# Mutating a nanobody against an IS200-like transposase domain

The nanobody covers a patch of β-strands and neighbouring loops on a transposase IS200-like domain-containing protein. The strands offer hydrophobic side chains and histidines, while the loops present charged groups and exposed backbone. All structures and binding effects described here come from computation, not measurement.

Target sequence, possibly one domain of the full protein: MEYTSNHNIVYSCKYHVVWCPKYRRRVLTSEVEERLQAILREVAEERQADIIELEVMPDHVHLLVEVDPQFGIHRLVRLMKGRSSHHLREEFPWLKKRLPTLWTNSYFVSTVGGAPLAVIKQYIENQKNV

Starting nanobody: QVQLQESGGGLVQAGGSLRLSCAASERPDSIFNVGWFRQAPGREREFLAQILFIPDLTYYAESVKDRTTISRDNAKNTVYLEMNNLNADDTGIYFCAAQPADDENGGSEFGYWGQGTQVTVSS

Predicted structure:
């Protein structure tokens, strides 16, 4: 599906997103994985984002998602990371003992079929800093 | 602090190939992403390719994807860029850049850059 329609607006914004736990710790297993998937799907539903693929591996999250460009992929990712960090650390207190934060600050975002968004932004910023 | 050193540049004939190396000072598990860029004289720096270390995915600029390969060798802590069928427009300084996994300052950006290696394509 290349397009999503909402009245007079056509959305074609699919994003490939990857992020990982602090230190790349393999903490996303068993009950943590199940709760993480539930939380991410709940956030997507609340924001009317369409999860096309969600793969939770022990040391990273791999997400293919369609979202309204006016809400924006970066805001969606921050919401997903923030809410999941809050709830998982409360529900699984050993995560607090093992990690100072659940997630790294870093994450990867790319449009489907295009250059990664982080790469485009960094390229522009580096032109300014010479 | 990640330090990057490019090598493998030099003079290449049109139609030939290049193989560049980017040696990194940090372990592979502390690196999230490495990219290759180039800058022709009088032009802006241009993205060529990148490799995400988790889950080991590659991405290429559309203009070069049919003749370019990015790869890595974790044992040597090195990322490679190979490009075939070179022409004069490929002349420039080639840079590698890294996004560390735990960069407290950057988030989604390349924060560390090599010094660059010159590639000159002659006809």

Residues are numbered sequentially along each chain, not by an antibody scheme. Each round makes one mutation in the working design, the best so far, and is compared with it.

## Round 1: D to V at position 102

The binder's D102, in CDR3, rests against T104 in a target loop. With valine, predicted binding is far worse, and the mutation is dropped. No reliable pose emerges, but a hydrophobic group may be a poor substitute for a carboxylate beside this polar loop.

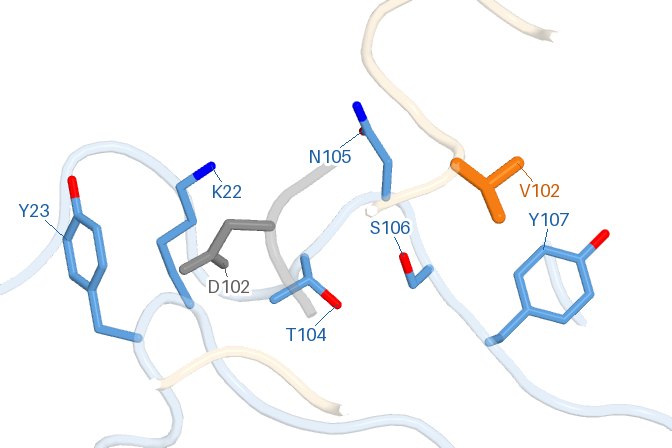
D to V at position 102 near target K22, T104 and N105, with the old side chain gray, the new one orange and the target blue. Throughout, dashed lines are the polar contacts of just the one model drawn; some don't hold up in repeat predictions, and the text doesn't count them.

## Round 2: L to D at position 57

L57 in the binder's CDR2 has no consistent contact with the target. The aspartate variant is predicted to bind much worse and is discarded. Its placement is uncertain, and the contacts offer no explanation.

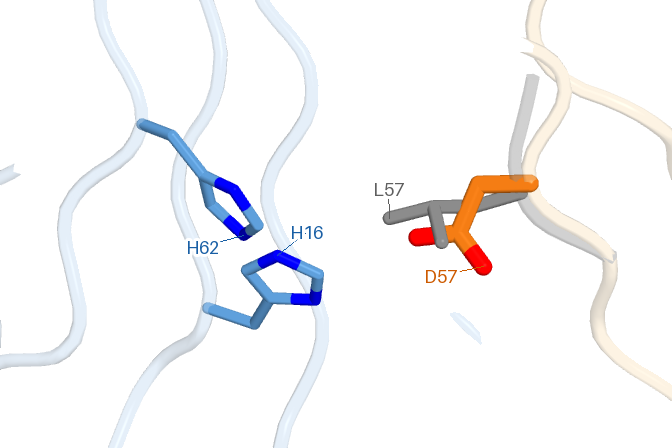
L to D at position 57, overlaid on the earlier pose near target H16 and H62.

## Round 3: G to K at position 107

In CDR3, G107 only brushes the target's N105, S106 and Y107. Lysine leaves predicted binding about the same, so glycine stays. The lysine grazes the same residues, apparently finding no useful partner, while the binder's P28 gains a backbone hydrogen bond to target R24.

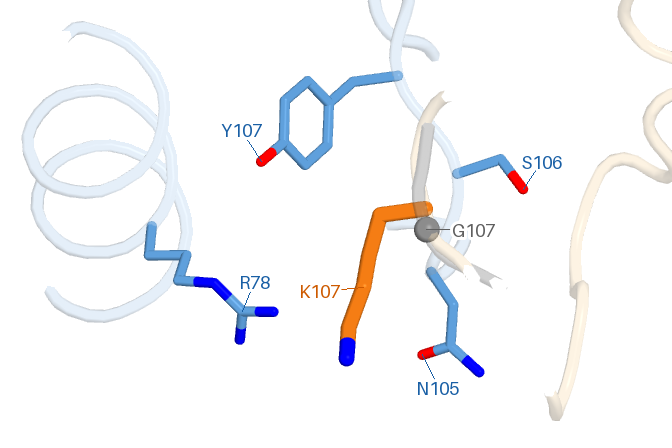
G to K at position 107, with target R78, N105, S106 and Y107.

## Round 4: D to Q at position 29

CDR1's D29 lies against the target's R24. The glutamine variant is predicted to bind better and becomes the working design. Q29 makes no stable contact itself, but the backbone of binder I31 now hydrogen-bonds to R24. The benefit may therefore come from how the loop settles.

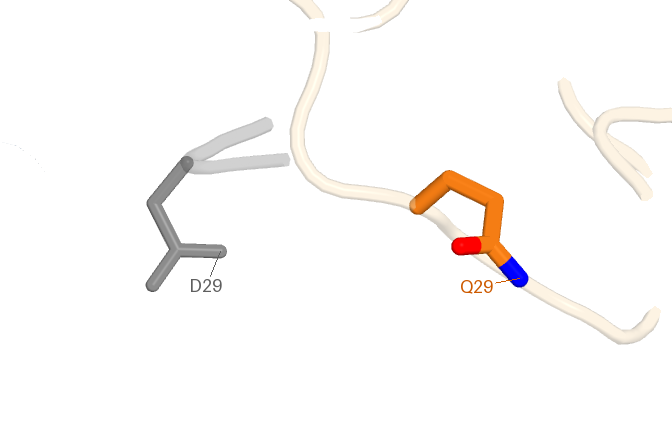
D to Q at position 29, with no target residue close enough to draw.

## Round 5: D to L at position 102

In the current working design, D102 packs against target K22 and T104, forms a salt bridge with K22, and hydrogen-bonds to both the side chain and backbone of N105. Predicted binding falls sharply with leucine, which is rejected. There is no dependable pose, though leucine, despite its similar shape, can supply none of those polar bonds.

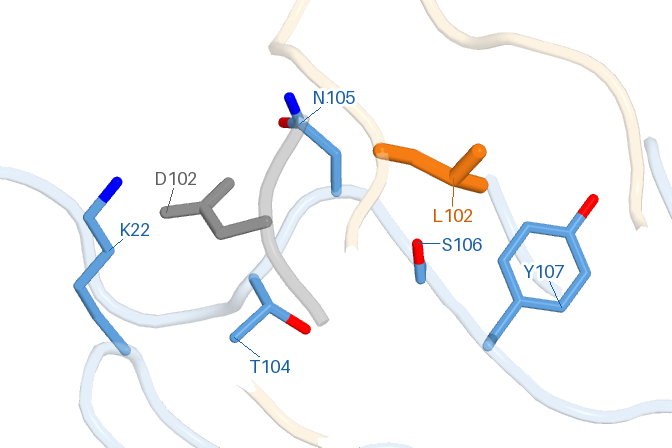
D to L at position 102, overlaid on the earlier pose beside target K22, T104 and N105.

## Round 6: D to G at position 102

Glycine removes the binder side chain that engages target K22, T104 and N105. This variant is also predicted to bind far worse, lacks a convincing pose and is set aside. Since glycine cannot crowd the site, the three substitutions together point to loss of the carboxylate as the likely problem.

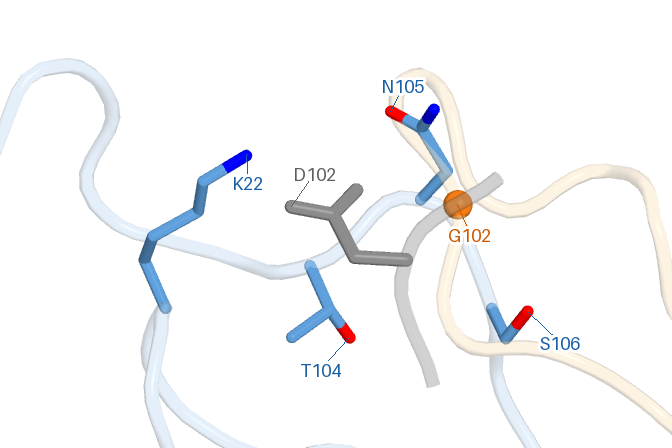
D to G at position 102, overlaid on the earlier pose beside target K22, T104 and N105.

## Round 7: P to A at position 55

P55 in CDR2 sits against V18 and H60 on the target's strands. Alanine improves predicted binding and is carried forward. It only skims H60, but binder F32 gains packing on target W19 and C20. Binder G107 gains a backbone hydrogen bond to target S106, while binder A101 loses one to T104. Removing proline's rigid ring may let the surrounding loops seat more closely.

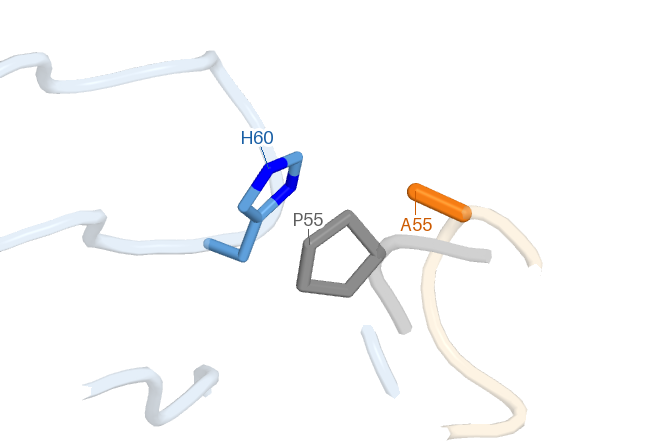
P to A at position 55, next to target H60.

## Round 8: S to G at position 108

The binder's S108, in CDR3, leans on target Y107. With glycine the design is predicted to bind worse, so serine remains. G108 merely grazes target S106, and neighbouring binder G107 loses its backbone hydrogen bonds to target S106 and Y107. Added flexibility probably loosens this stretch.

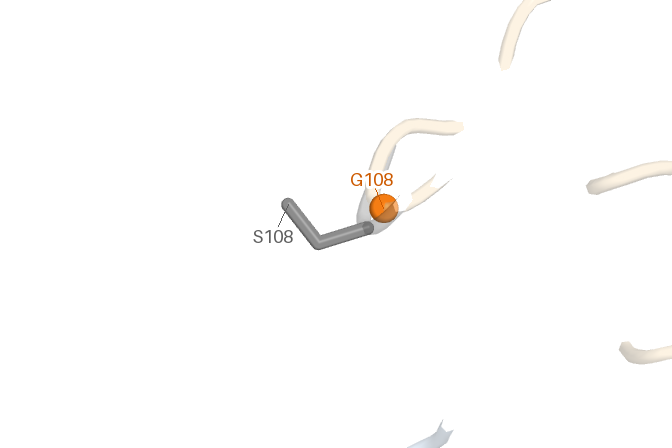
S to G at position 108, with no target residue within drawing range.

## Round 9: I to Y at position 54

CDR2's I54 packs against the target's R24 and H60. Tyrosine brings a large drop in predicted binding and is not kept. No trustworthy pose results, and a plausible reading is that the ring is too big for the space between loop and strand.

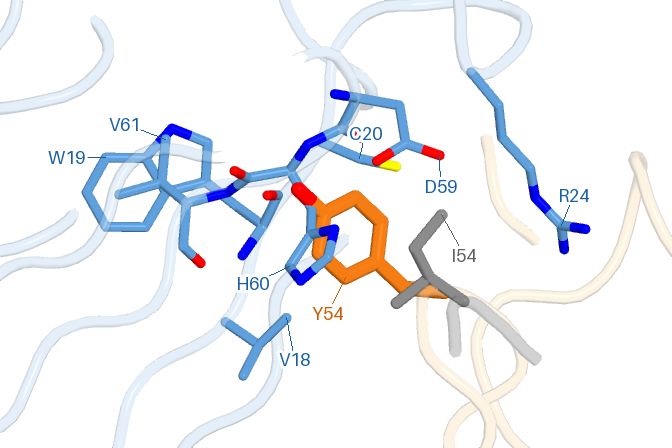
I to Y at position 54, overlaid on the earlier pose among target V18, C20, R24, D59 and H60.

## Round 10: L to N at position 52

L52, also in CDR2, covers the target's hydrophobic V18 and F108. The asparagine variant is predicted to bind worse and is dropped. N52 still touches F108 but no longer V18, and binder I54 and L57 pick up contacts with V18 and F108, respectively. A polar amide probably suits this greasy patch less well than leucine.

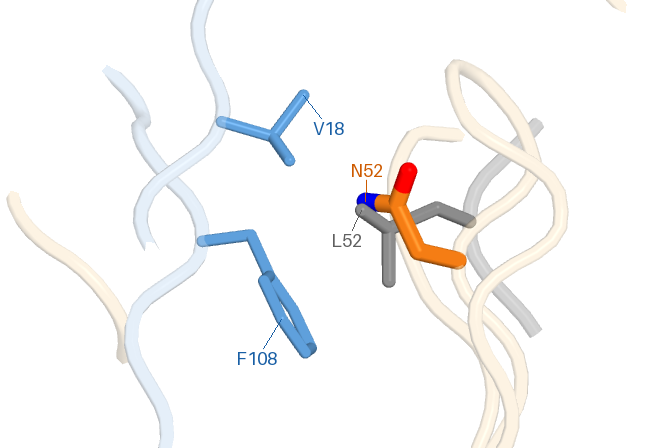
N in place of L at position 52, facing target V18 and F108.

## Round 11: L to W at position 52

Tryptophan puts a large aromatic group where the binder's leucine meets target V18 and F108. Predicted binding is much worse, and leucine stays. The model cannot place this variant with confidence. Taken with asparagine, the result suggests that the site needs both hydrophobicity and moderate size.

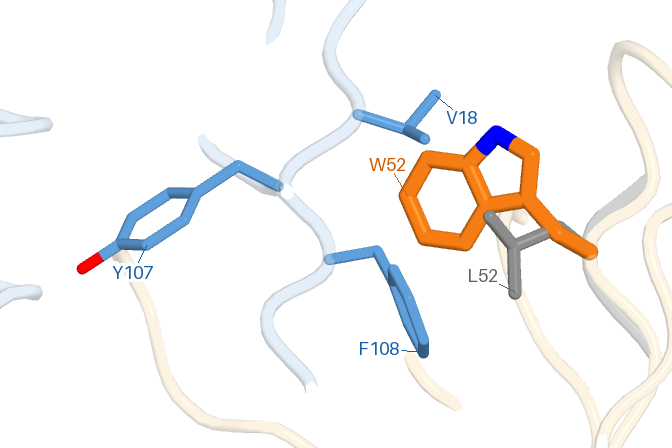
L to W at position 52, overlaid on the earlier pose near target V18, Y107 and F108.

## Round 12: I to V at position 54

Valine shortens the binder side chain touching target R24 and H60 by one carbon. This design is predicted to bind better and takes over as the working design. V54 keeps both contacts and adds target D59, and binder L57 reaches V18, although hydrogen bonds from binder Y59 to H16 and from A101 to S106 are lost. As with tyrosine, a tight space is the likely explanation, with the smaller residue nesting more easily.

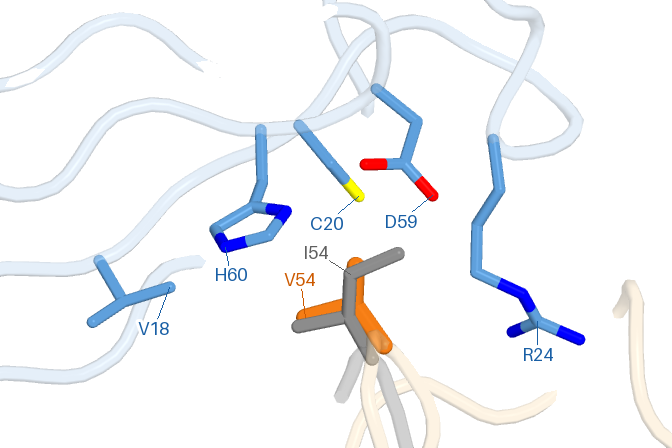
I to V at position 54, surrounded by target V18, C20, R24, D59 and H60.

## Round 13: Q to D at position 29

Q29 now lightly touches target R24, and this mutation restores the starting residue. Predicted binding is essentially unchanged, so glutamine is retained. D29 only brushes target Y23 and R24, and a backbone hydrogen bond to target S106 passes from binder G107 to A101. Glutamine's earlier advantage seems to depend on the rest of the design.

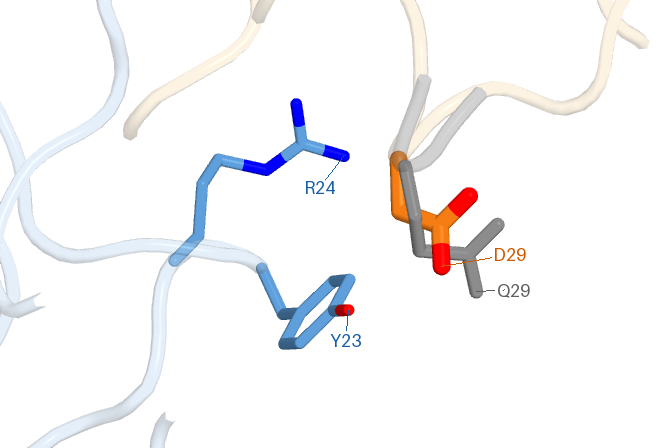
Q to D at position 29, near target Y23 and R24.

## Round 14: A to V at position 101

A101 in CDR3 packs on target T104 and pairs backbone to backbone with N105 and S106. The valine variant is predicted to bind far worse and is rejected. V101 still packs on T104, with backbone hydrogen bonds to T104 and S106, but binder P28, I31 and V54 all lose their contacts with target R24. The branched side chain may shift the binder enough to release that arginine.

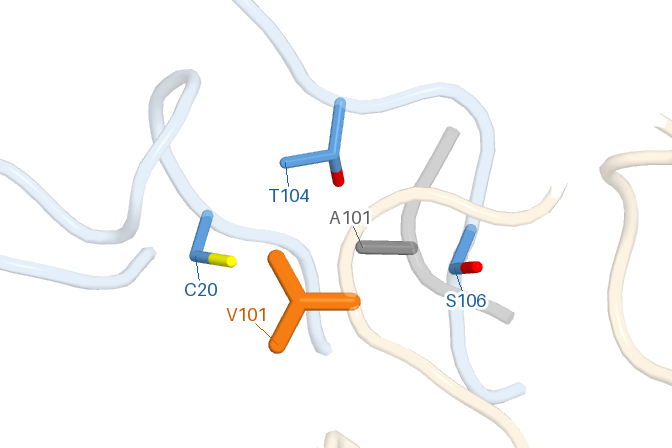
A to V at position 101, with target C20, T104 and S106.

## Round 15: N to S at position 33

The binder's N33, in CDR1, makes no lasting contact with the target. Serine is predicted to bind better and joins the working design. It makes no steady contact either. Binder V54 gains packing on target C20, while D102 loses its contact with T104 and its hydrogen bond to the N105 backbone. These changes do not clearly explain the gain, which may be indirect.

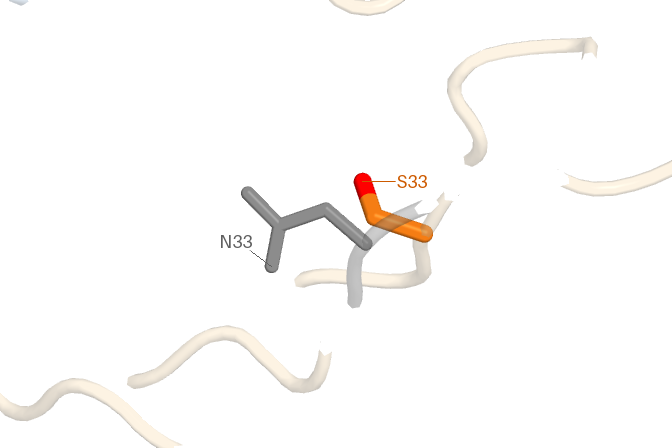
N to S at position 33, with no target residue near enough to show.

## Round 16: S to W at position 108

The binder's S108 now hydrogen-bonds to target H74 as well as packing on Y107. Tryptophan makes little difference to predicted binding and is not adopted. It spreads across target H74, Y107, L117, A118 and K121, but the extra packing may only offset the lost hydrogen bond. Unlike glycine, both residues keep contact with Y107.

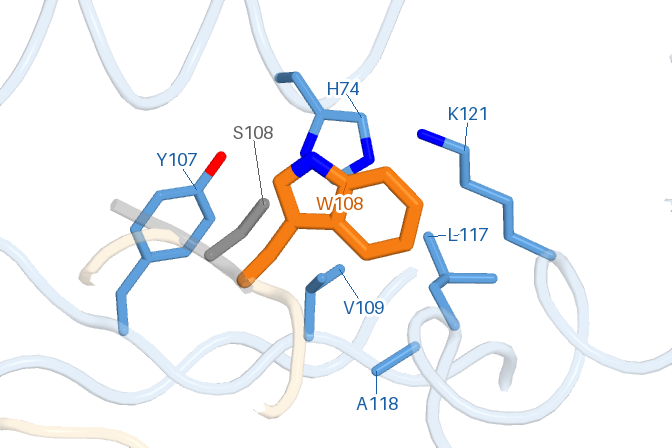
S to W at position 108, among target H74, Y107, L117, A118 and K121.

## The final design

The best design combines D to Q at position 29, N to S at position 33, I to V at position 54 and P to A at position 55. It is predicted to bind far better than the starting nanobody, and its interface is modelled with confidence.

Final nanobody: QVQLQESGGGLVQAGGSLRLSCAASERPQSIFSVGWFRQAPGREREFLAQILFVADLTYYAESVKDRTTISRDNAKNTVYLEMNNLNADDTGIYFCAAQPADDENGGSEFGYWGQGTQVTVSS

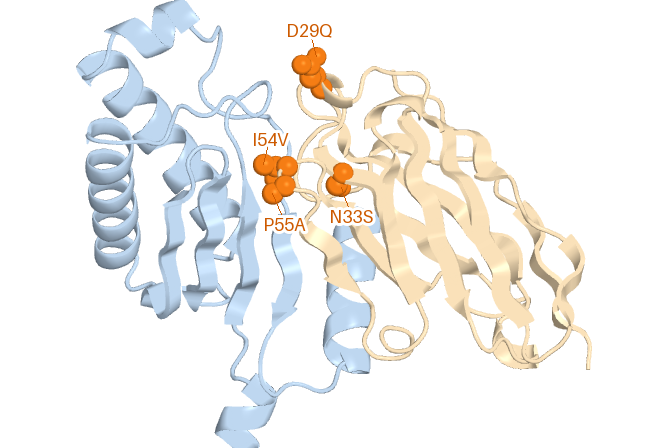
The final complex, with the target pale blue, the binder pale orange and the mutated side chains as orange spheres.

## What this target wants from a binder

On and beside the strands, the predictions favor closely fitted hydrophobic side chains. Binder L52 covers target V18 and F108, and compact V54 nestles against C20, R24, D59 and H60, with alanine preferred to proline at position 55. Binder F32 and Y59, never mutated here, add aromatic packing around target F108.

At the loops, the predictions favor polar contacts. Binder D102 supplies a carboxylate for target K22, and the backbones of P28 and I31 hold target R24. CDR3 hydrogen-bonds along target N105 to Y107, helped by a small alanine at position 101 and a side chain at position 108 that reaches Y107. Serine is favored at position 33 despite its lack of direct contact, while positions 29 and 107 appear more tolerant.

The computed results argue against replacing D102 with a nonpolar residue, adding bulk at positions 52, 54 or 101, and placing asparagine at 52, aspartate at 57 or glycine at 108. Here, small reductions in side-chain size do more for predicted binding than large additions.